Scientist: The target is an actinomycete acetyltransferase of the GNAT family: MIHRVSAAEPRLLTLAVRRFGGGGTGAAAFTATPGTIAFVAADGDDVQGWCWGYLLPRPDGTSMLYLHNLEVAPQHRRRGVGRGLLSAFLQAGVRAGARTMFLITGEHNTAARRLYESMGAGLATQGPTVNYWFVLPATE

The starting binder is a nanobody, numbered sequentially along its chain: QVQLQESGGGLVQAGGSLRLSCAASGSISDFFLAGWYRQAPGKQREFVAISLDEVTLYAGSVKGRFTISRDNAKNTVYLQMNSLEPEDTAVYYCNVDDDDDEYWGQGTQVTVSA

A model of the two together, with the target as the first chain:
């Protein structure tokens, strides 16, 4: 079953962070932050997959949706869990006023690329891009 | 166990129309997604259209010409295909998904002659 996680009920997101993210205590703070969106696929406490991301307002008054992560446990990958999570995330974004969604996945991640393309995603219209990262210092 | 049966394929001249039907053995209101995909000879299966509760998405090559719809009373998913082109020639597959599983039909051939 696909569950939308909220600040009132962050428990499934905490279980998903443990299952996929190695642990941590940030689930409640994440769900309380405006613009965050998360879904967990679970059967009771058996977490099967998750996705999370953001509604991003732009200075021109429009919004776009960013899917930061979508993961499905290996034993559940051929059961529509990924398509269910992505469908729920897309619909939440449309309901919130987003007109576009973007995501980034590994070039060689064949399974993820198949999922996204099977639901109508295309490559960026401006052409190939690269992703750069800064590692920022801690503040004191 | 959900079974899907496509129908409505056939031979049509360019510019013509066809309506594909996909009859489900269970209630289609139980599925969050209904979709159509196609596979031309020698090519990979490609996305054509999906219908979610609040969103409908189309491949760029068919937008404006094809319309997906559902009829819950008949447990049937439709694809209305207008202004058909030879490049639309393919086997068309119906798909429905629930939270746990995805289901596929056996396919129906559409052939568009010049």
């Amino acid at each position: 079953m696909i569950h939308r996680v909220s600040a009132a009920e962050p428990r499934l997101l905490t279980l998903a962070v443990r299952r996929f993210g190695g642990g941590g205590t940030g689930a409640a703070a994440f769900t309380a932050t405006p613009g965050t969106i998360a879904f967990v696929a679970a059967d009771g406490d058996d977490v099967q997959g998750w996705c999370w991301g953001y509604l991003l307002p732009r200075p021109d008054g429009t919004s776009m949706l960013y899917l930061h992560n979508l993961e499905v446990a290996p034993q559940h990958r051929r059961r529509g869990v990924g398509r269910g999570l992505l469908s729920a995330f897309l619909q939440a974004g449309v309901r919130a006023g987003a007109r576009t969604m973007f995501l980034i996945t590994g070039e060689h991640n064949t399974a993820a690329r198949r999922l996204y393309e099977s639901m109508g995603a295309g490559l960026a219209t401006q052409g190939p891009t690269v992703n750069y990262w800064f590692v920022l210092p801690a503040t004191e | 166990q959900v079974q899907l049966q496509e129908s409505g394929g056939g031979l049509v001249q360019a510019g013509g129309s066809l309506r594909l039907s996909c009859a489900a053995s269970g209630s289609i209101s139980d599925f969050f997604l209904a979709g159509w995909y196609r596979q031309a000879p020698g090519k990979q299966r490609e996305f054509v259209a999906i219908s979610l509760d609040e969103v409908t998405l189309y491949a760029g090559s068919v937008k404006g010409r094809f319309t997906i719809s559902r009829d819950n009373a008949k447990n049937t998913v439709y694809l209305q295909m207008n202004s058909l082109e030879p490049e639309d020639t393919a086997v068309y597959y119906c798909n429905v998904d629930d939270d746990d599983d995805e289901y596929w039909g056996q396919g129906t051939q559409v052939t568009v002659s010049a």

Where do they meet?

Colleague: Mainly along the target helix bearing R83, S87, Q91 and R95, and beside it at S118 to G120. The binder uses all its CDRs, plus framework residues Y37 and F47. The structures and outcomes here are model predictions, untested by experiment. Each mutant is compared with the parent sequence, the best so far, and replaces it only if it does better.

Scientist: Is F32P+D53F deleterious to binding?

Colleague: Yes, it is predicted to be. In the parent sequence, F32 in CDR1 lies against target R83, G84 and S87, and the backbone of D53 in CDR2 hydrogen-bonds to target Q91. The mutant has no reliable pose. Proline removes the aromatic ring and constrains the loop, but either substitution could be responsible.

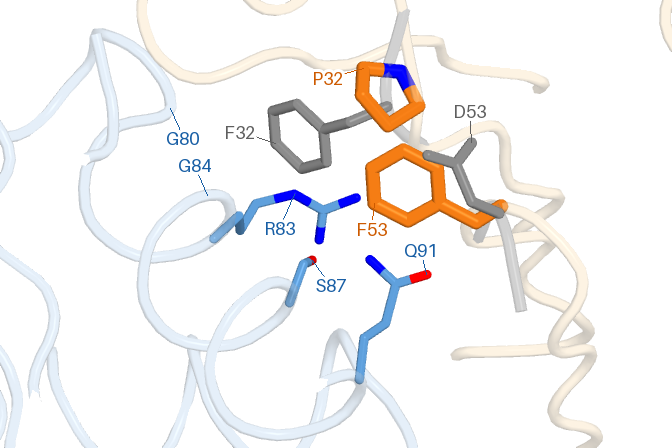
F32P+D53F laid onto the parent pose near target R83, G84, S87 and Q91, with old side chains gray, new ones orange and target residues blue. Throughout, dashed lines are the polar contacts of just the one model drawn; the discussion ignores those that don't recur across predictions.

Scientist: Any binding penalty from F32H+D98Q?

Colleague: Yes, a large predicted penalty, and the model cannot place the binder with confidence. D98 in CDR3 only grazes target G80, so I suspect position 32, where histidine offers the helix a smaller, more polar ring.

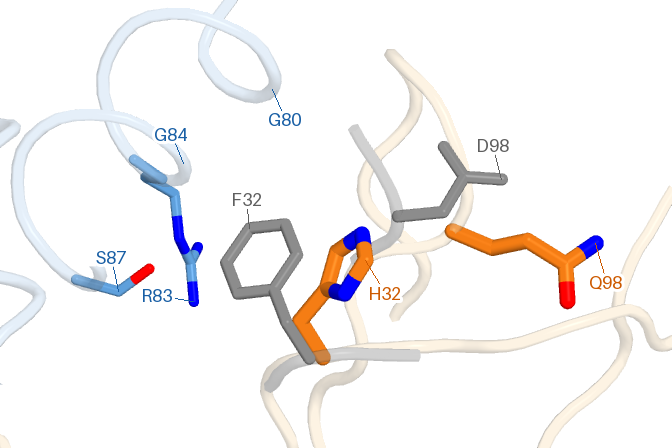
F32H+D98Q beside target G80, R83, G84 and S87.

Scientist: Would L52S+D99L hurt how this binder sticks?

Colleague: Yes, it's predicted to hurt badly, leaving no dependable pose. L52 in CDR2 rests on target S87 and Q91, while D99 in CDR3 just brushes target R79 to V81. Serine gives up most of leucine's nonpolar surface, which may be the greater loss.

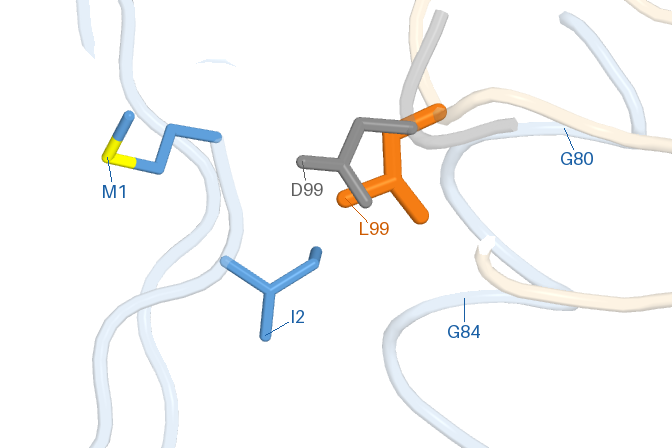
D99L near target M1, I2, G80 and G84.

Scientist: Will L52N+D99Y let the binder engage more strongly?

Colleague: No, far less strongly by prediction, again with an uncertain pose. Asparagine is near leucine's size but polar, so it may sit poorly against target S87 and Q91. This pair alone cannot tell us what the tyrosine does.

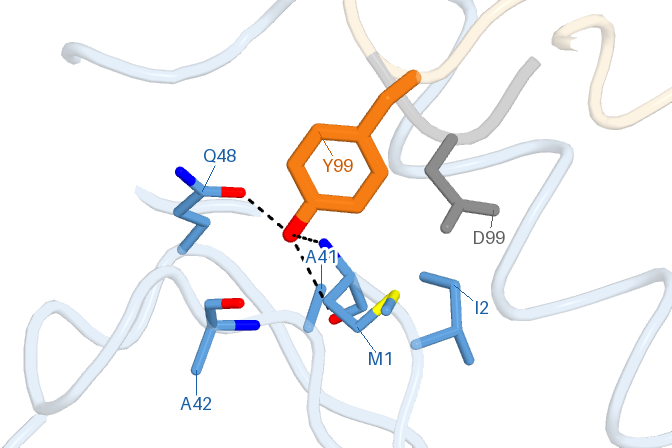
D99Y near target M1, I2 and Q48.

Scientist: Is D53E+D99Y deleterious?

Colleague: No, it is predicted to be advantageous, and becomes the parent sequence. E53 keeps the backbone hydrogen bond to target Q91. Where aspartate made only glancing contact, Y99 lies against target M1 and I2, nonpolar partners suited to a ring. Binder D100 also gains a backbone-to-backbone hydrogen bond with target R79. The substitutions share the credit, though the result points to L52N as the previous mutant's problem.

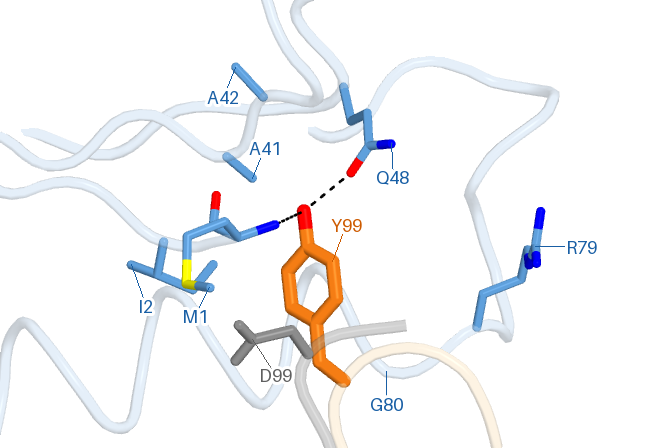
D99Y with target M1, I2, R79 and G80.

Scientist: Any binding penalty from D97S+Y99D?

Colleague: Yes, a computed penalty. In CDR3, serine at 97 trades a salt bridge with target R83 for a hydrogen bond. Aspartate at 99 only skims target M1, I2 and V81, and binder D100 loses its bond to target R79. Both charge pairing and packing are reduced, so both may contribute.

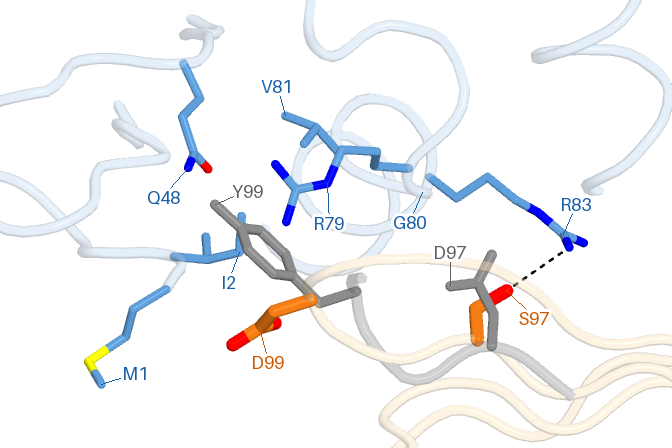
D97S+Y99D among target M1, I2, R79 and R83.

Scientist: Would D97W+D100T hurt how it sticks?

Colleague: Yes, it's expected to hurt a great deal. W97 leans on target G80 instead of pairing with R83, and T100 has no stable contact where D100 bonded to the backbone of target R79. Added bulk seems a poor exchange for acids beside these arginines.

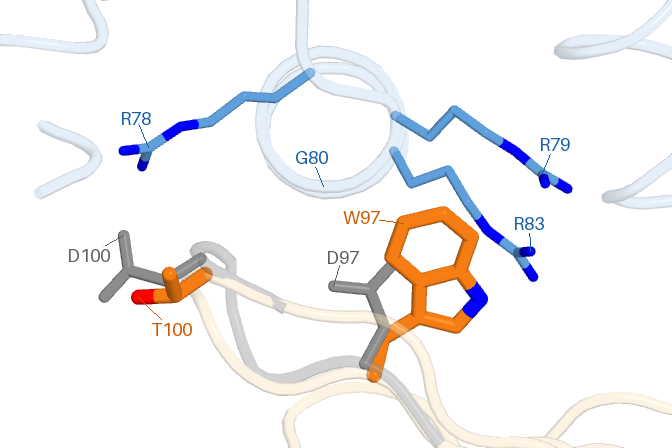
D97W+D100T beside target R78, R79, G80 and R83.

Scientist: Will L57G+Y99V let it engage more strongly?

Colleague: No, the prediction is much weaker engagement, with no trustworthy pose. L57 in CDR2 only grazes target L90 and M119, but glycine could loosen the binder's own structure. Valine may also be too short to reach target M1 and I2 as Y99 does.

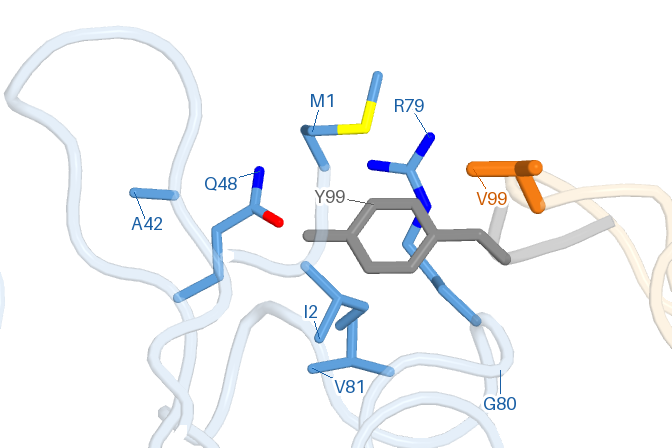
Y99V laid onto the parent pose near target M1, I2 and V81.

Scientist: Is I50L+L52Y deleterious?

Colleague: Yes, severely in the model, which finds no convincing pose. I50 in CDR2 sits against target M119, and L52 against target S87 and Q91. Leucine shifts the branch point at 50 and tyrosine adds bulk at 52, so the fit may depend on shape as well as hydrophobicity.

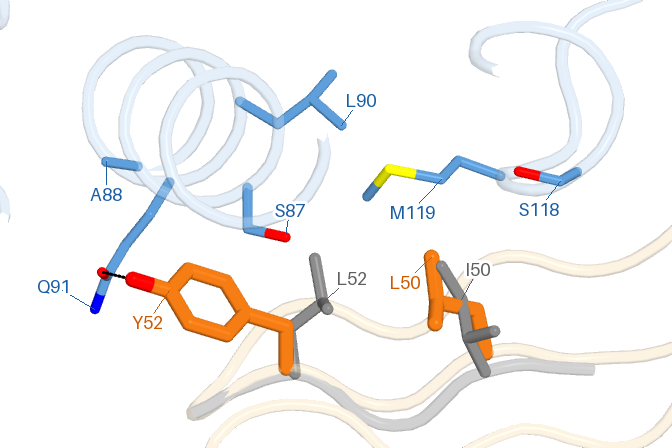
I50L+L52Y facing target S87, Q91 and M119.

Scientist: Any binding penalty from F32Y+L52P?

Colleague: Yes, a heavy one is predicted, and the pose is unresolved. Tyrosine retains the ring that meets target R83, G84 and S87. Proline is the more drastic change, removing the leucine that contacts target S87 and Q91 and possibly distorting CDR2.

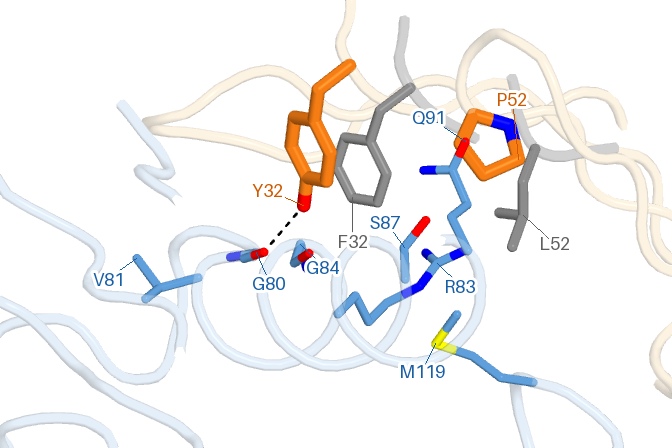
F32Y+L52P near target R83, G84, S87 and Q91.

Scientist: Would F32Y+L33F hurt how it sticks?

Colleague: No, it's predicted to help, and this becomes the parent sequence. Y32 keeps phenylalanine's contacts and adds a hydrogen bond to the backbone of target G84. Next door in CDR1, F33 lies against target R83 as leucine did, and aromatic rings generally suit arginine's flat end. Binder F47 and D97 gain packing against target S118 and R83, respectively, although binder Y37 and D100 lose their hydrogen bonds to target R83 and R79. Neither substitution is isolated, but L52P now looks the likelier culprit in the previous mutant.

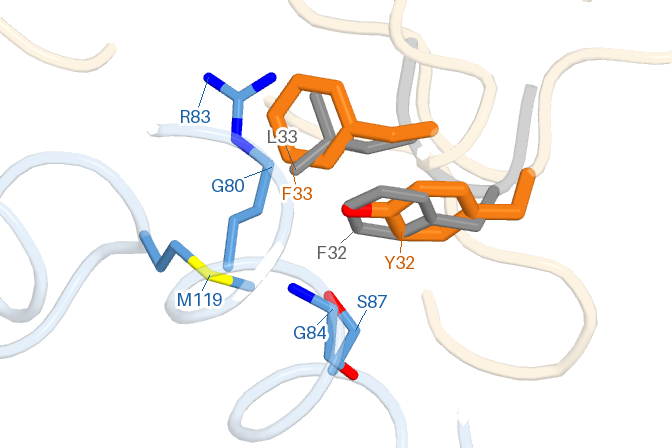
F32Y+L33F beside target R83, G84 and S87.

Scientist: Will D97E+D100Y let it engage more strongly?

Colleague: No, far less strongly, according to the model. E97 keeps both the packing and the salt bridge with target R83. Y100 brushes target R78 and R79, where D100 now has no stable contact. These contacts don't explain the drop.

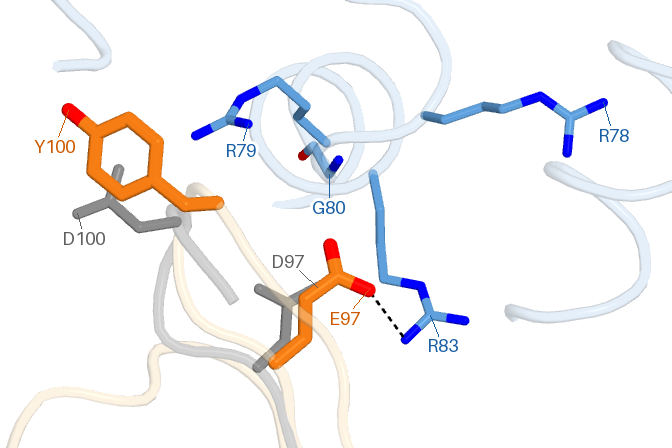
D97E+D100Y near target R78, R79 and R83.

Scientist: Is I50M+L52I deleterious?

Colleague: Yes, that is the prediction. M50 still meets target M119, but I52 contacts target S87 without reaching Q91. The backbones of binder E53 and E54 lose their hydrogen bonds to Q91. E53 instead packs against it and forms a salt bridge with target R95, apparently too little compensation. Leucine's shape may help hold CDR2 in register.

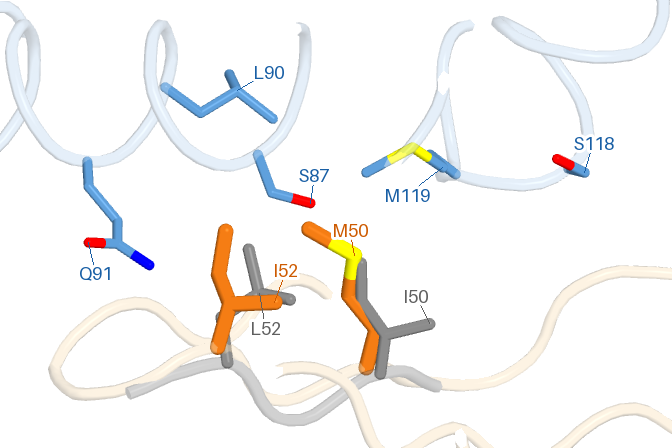
I50M+L52I facing target S87, Q91 and M119.

Scientist: Any binding penalty from E53V+D97N?

Colleague: Yes, a large computed penalty. V53 preserves the backbone bond to target Q91. N97 hydrogen-bonds to target R83 but loses the salt bridge and packing there, and binder Y99 loses its contact with target G84. Each substitution removes an acid facing an arginine-rich site, which may be the cost.

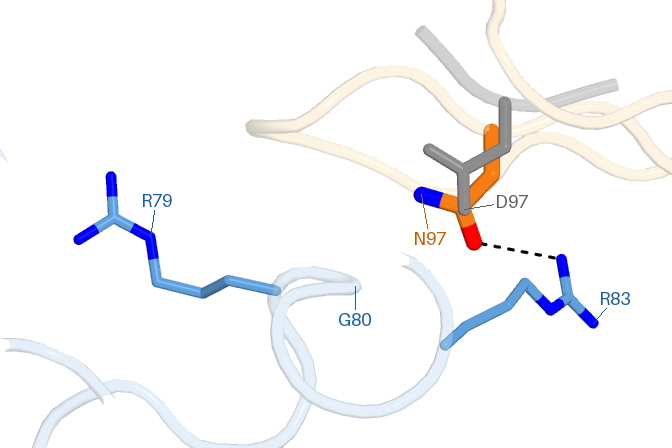
D97N beside target R79, G80 and R83.

Scientist: Would N95S+Y99R hurt how it sticks?

Colleague: Yes, it's expected to hurt. Binder S95, in CDR3, retains asparagine's hydrogen bond to target R83. R99 lies against target M1, whereas Y99 in this parent sequence covers target I2 and G84. Binder Y32 and D97 stop packing against target R83. New contacts, including binder F33 with target M119 and binder E53 with target R95, don't appear to make up for that.

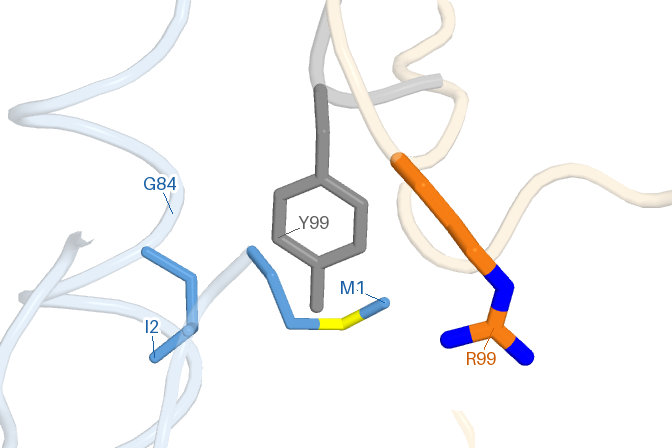
Y99R near target M1, I2 and G84.

Scientist: Will E54G+Y99N let it engage more strongly?

Colleague: No, it is modelled as much weaker. Glycine at 54 in CDR2 gives up the salt bridge with target R95 and the backbone bond to Q91, merely grazing V94. N99 makes no lasting contact in place of tyrosine's with target I2 and G84. Both ends of the interface lose support.

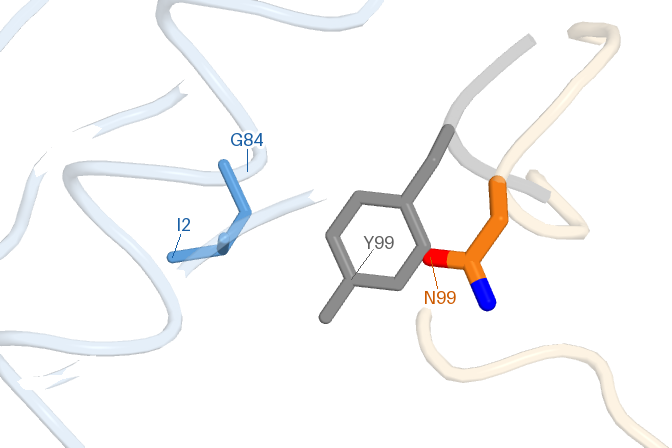
E54G+Y99N's asparagine at 99 near target I2 and G84.

Scientist: Is Y32P+Y99E deleterious?

Colleague: Yes, strongly so in the prediction. P32 loses tyrosine's packing against target R83, G84 and S87, along with its hydrogen bond. E99 still touches target I2 and hydrogen-bonds to the backbone of M1 and I2, but that seems unable to offset the missing rings.

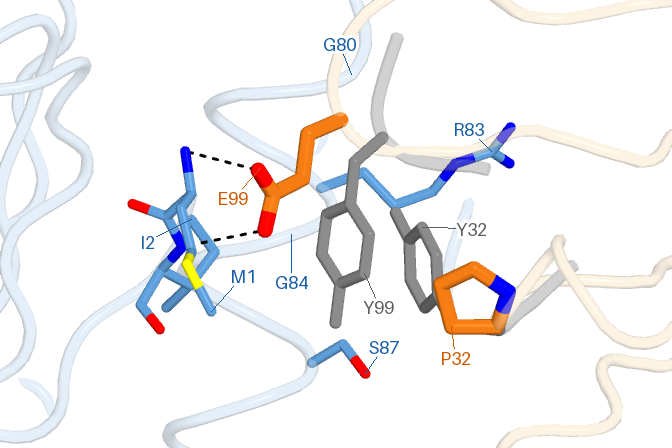
Y32P+Y99E among target M1, I2, R83, G84 and S87.

Scientist: Any binding penalty from L52S+E54Y?

Colleague: Yes, a steep predicted penalty. S52 swaps leucine's packing for a hydrogen bond to target S87. Y54 keeps its backbone bond to target Q91 and spreads over I2, S87, A88 and Q91, but loses the salt bridge with R95. Binder V55 gains contact with target S87, while binder Y32 comes off target R83 and S87, and binder E53 loses its bond to target Q91. The binder seems to shift, gaining contacts at the expense of established ones.

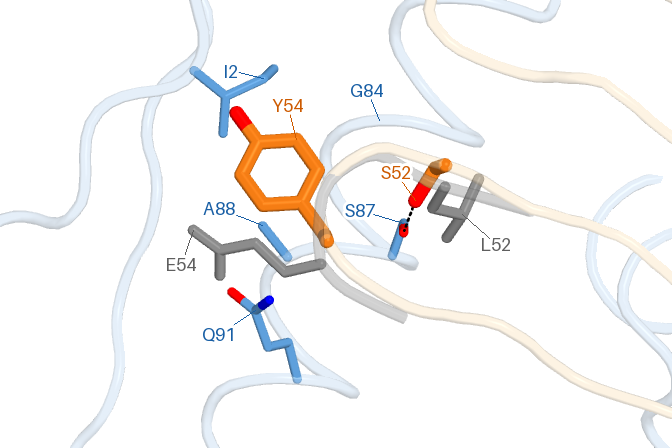
L52S+E54Y near target I2, S87, A88 and Q91, with the parent binder laid onto the mutant's pose.

Scientist: Which design is best overall?

Colleague: The one carrying F32Y+L33F+D53E+D99Y: QVQLQESGGGLVQAGGSLRLSCAASGSISDFYFAGWYRQAPGKQREFVAISLEEVTLYAGSVKGRFTISRDNAKNTVYLQMNSLEPEDTAVYYCNVDDYDDEYWGQGTQVTVSA

It is predicted to bind far better than the start, with moderate confidence in the interface.

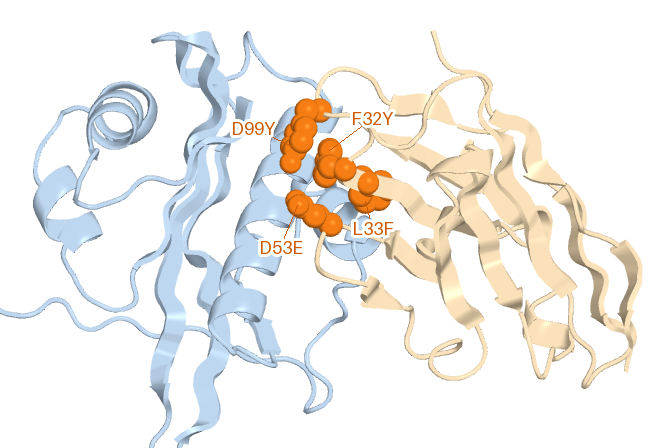
The final complex, with the target pale blue, the binder pale orange and the substituted side chains as orange spheres.

Scientist: So what does this target want from a binder?

Colleague: The predictions favor surrounding target R83 with rings and acids. Binder Y32 and F33 pack against it, D97 and E102 form salt bridges, and N95 adds a hydrogen bond. Tyrosine suits 32, where it also bonds to the backbone of target G84, and 99, where it covers target I2 and G84.

In CDR2, they favor leucine at 52 against target S87 and Q91, backbone bonds from 53 and 54 to Q91, and glutamate at 54 for target R95. Binder V55 adds nonpolar contact with target Q91 and V94, while binder Y37, F47 and I50 cover target S118 to G120.

They argue against proline or histidine at 32, replacing L52 or D97 even conservatively, and giving up E54 or Y99. Because the substitutions come in pairs, each of these single-position preferences remains an inference.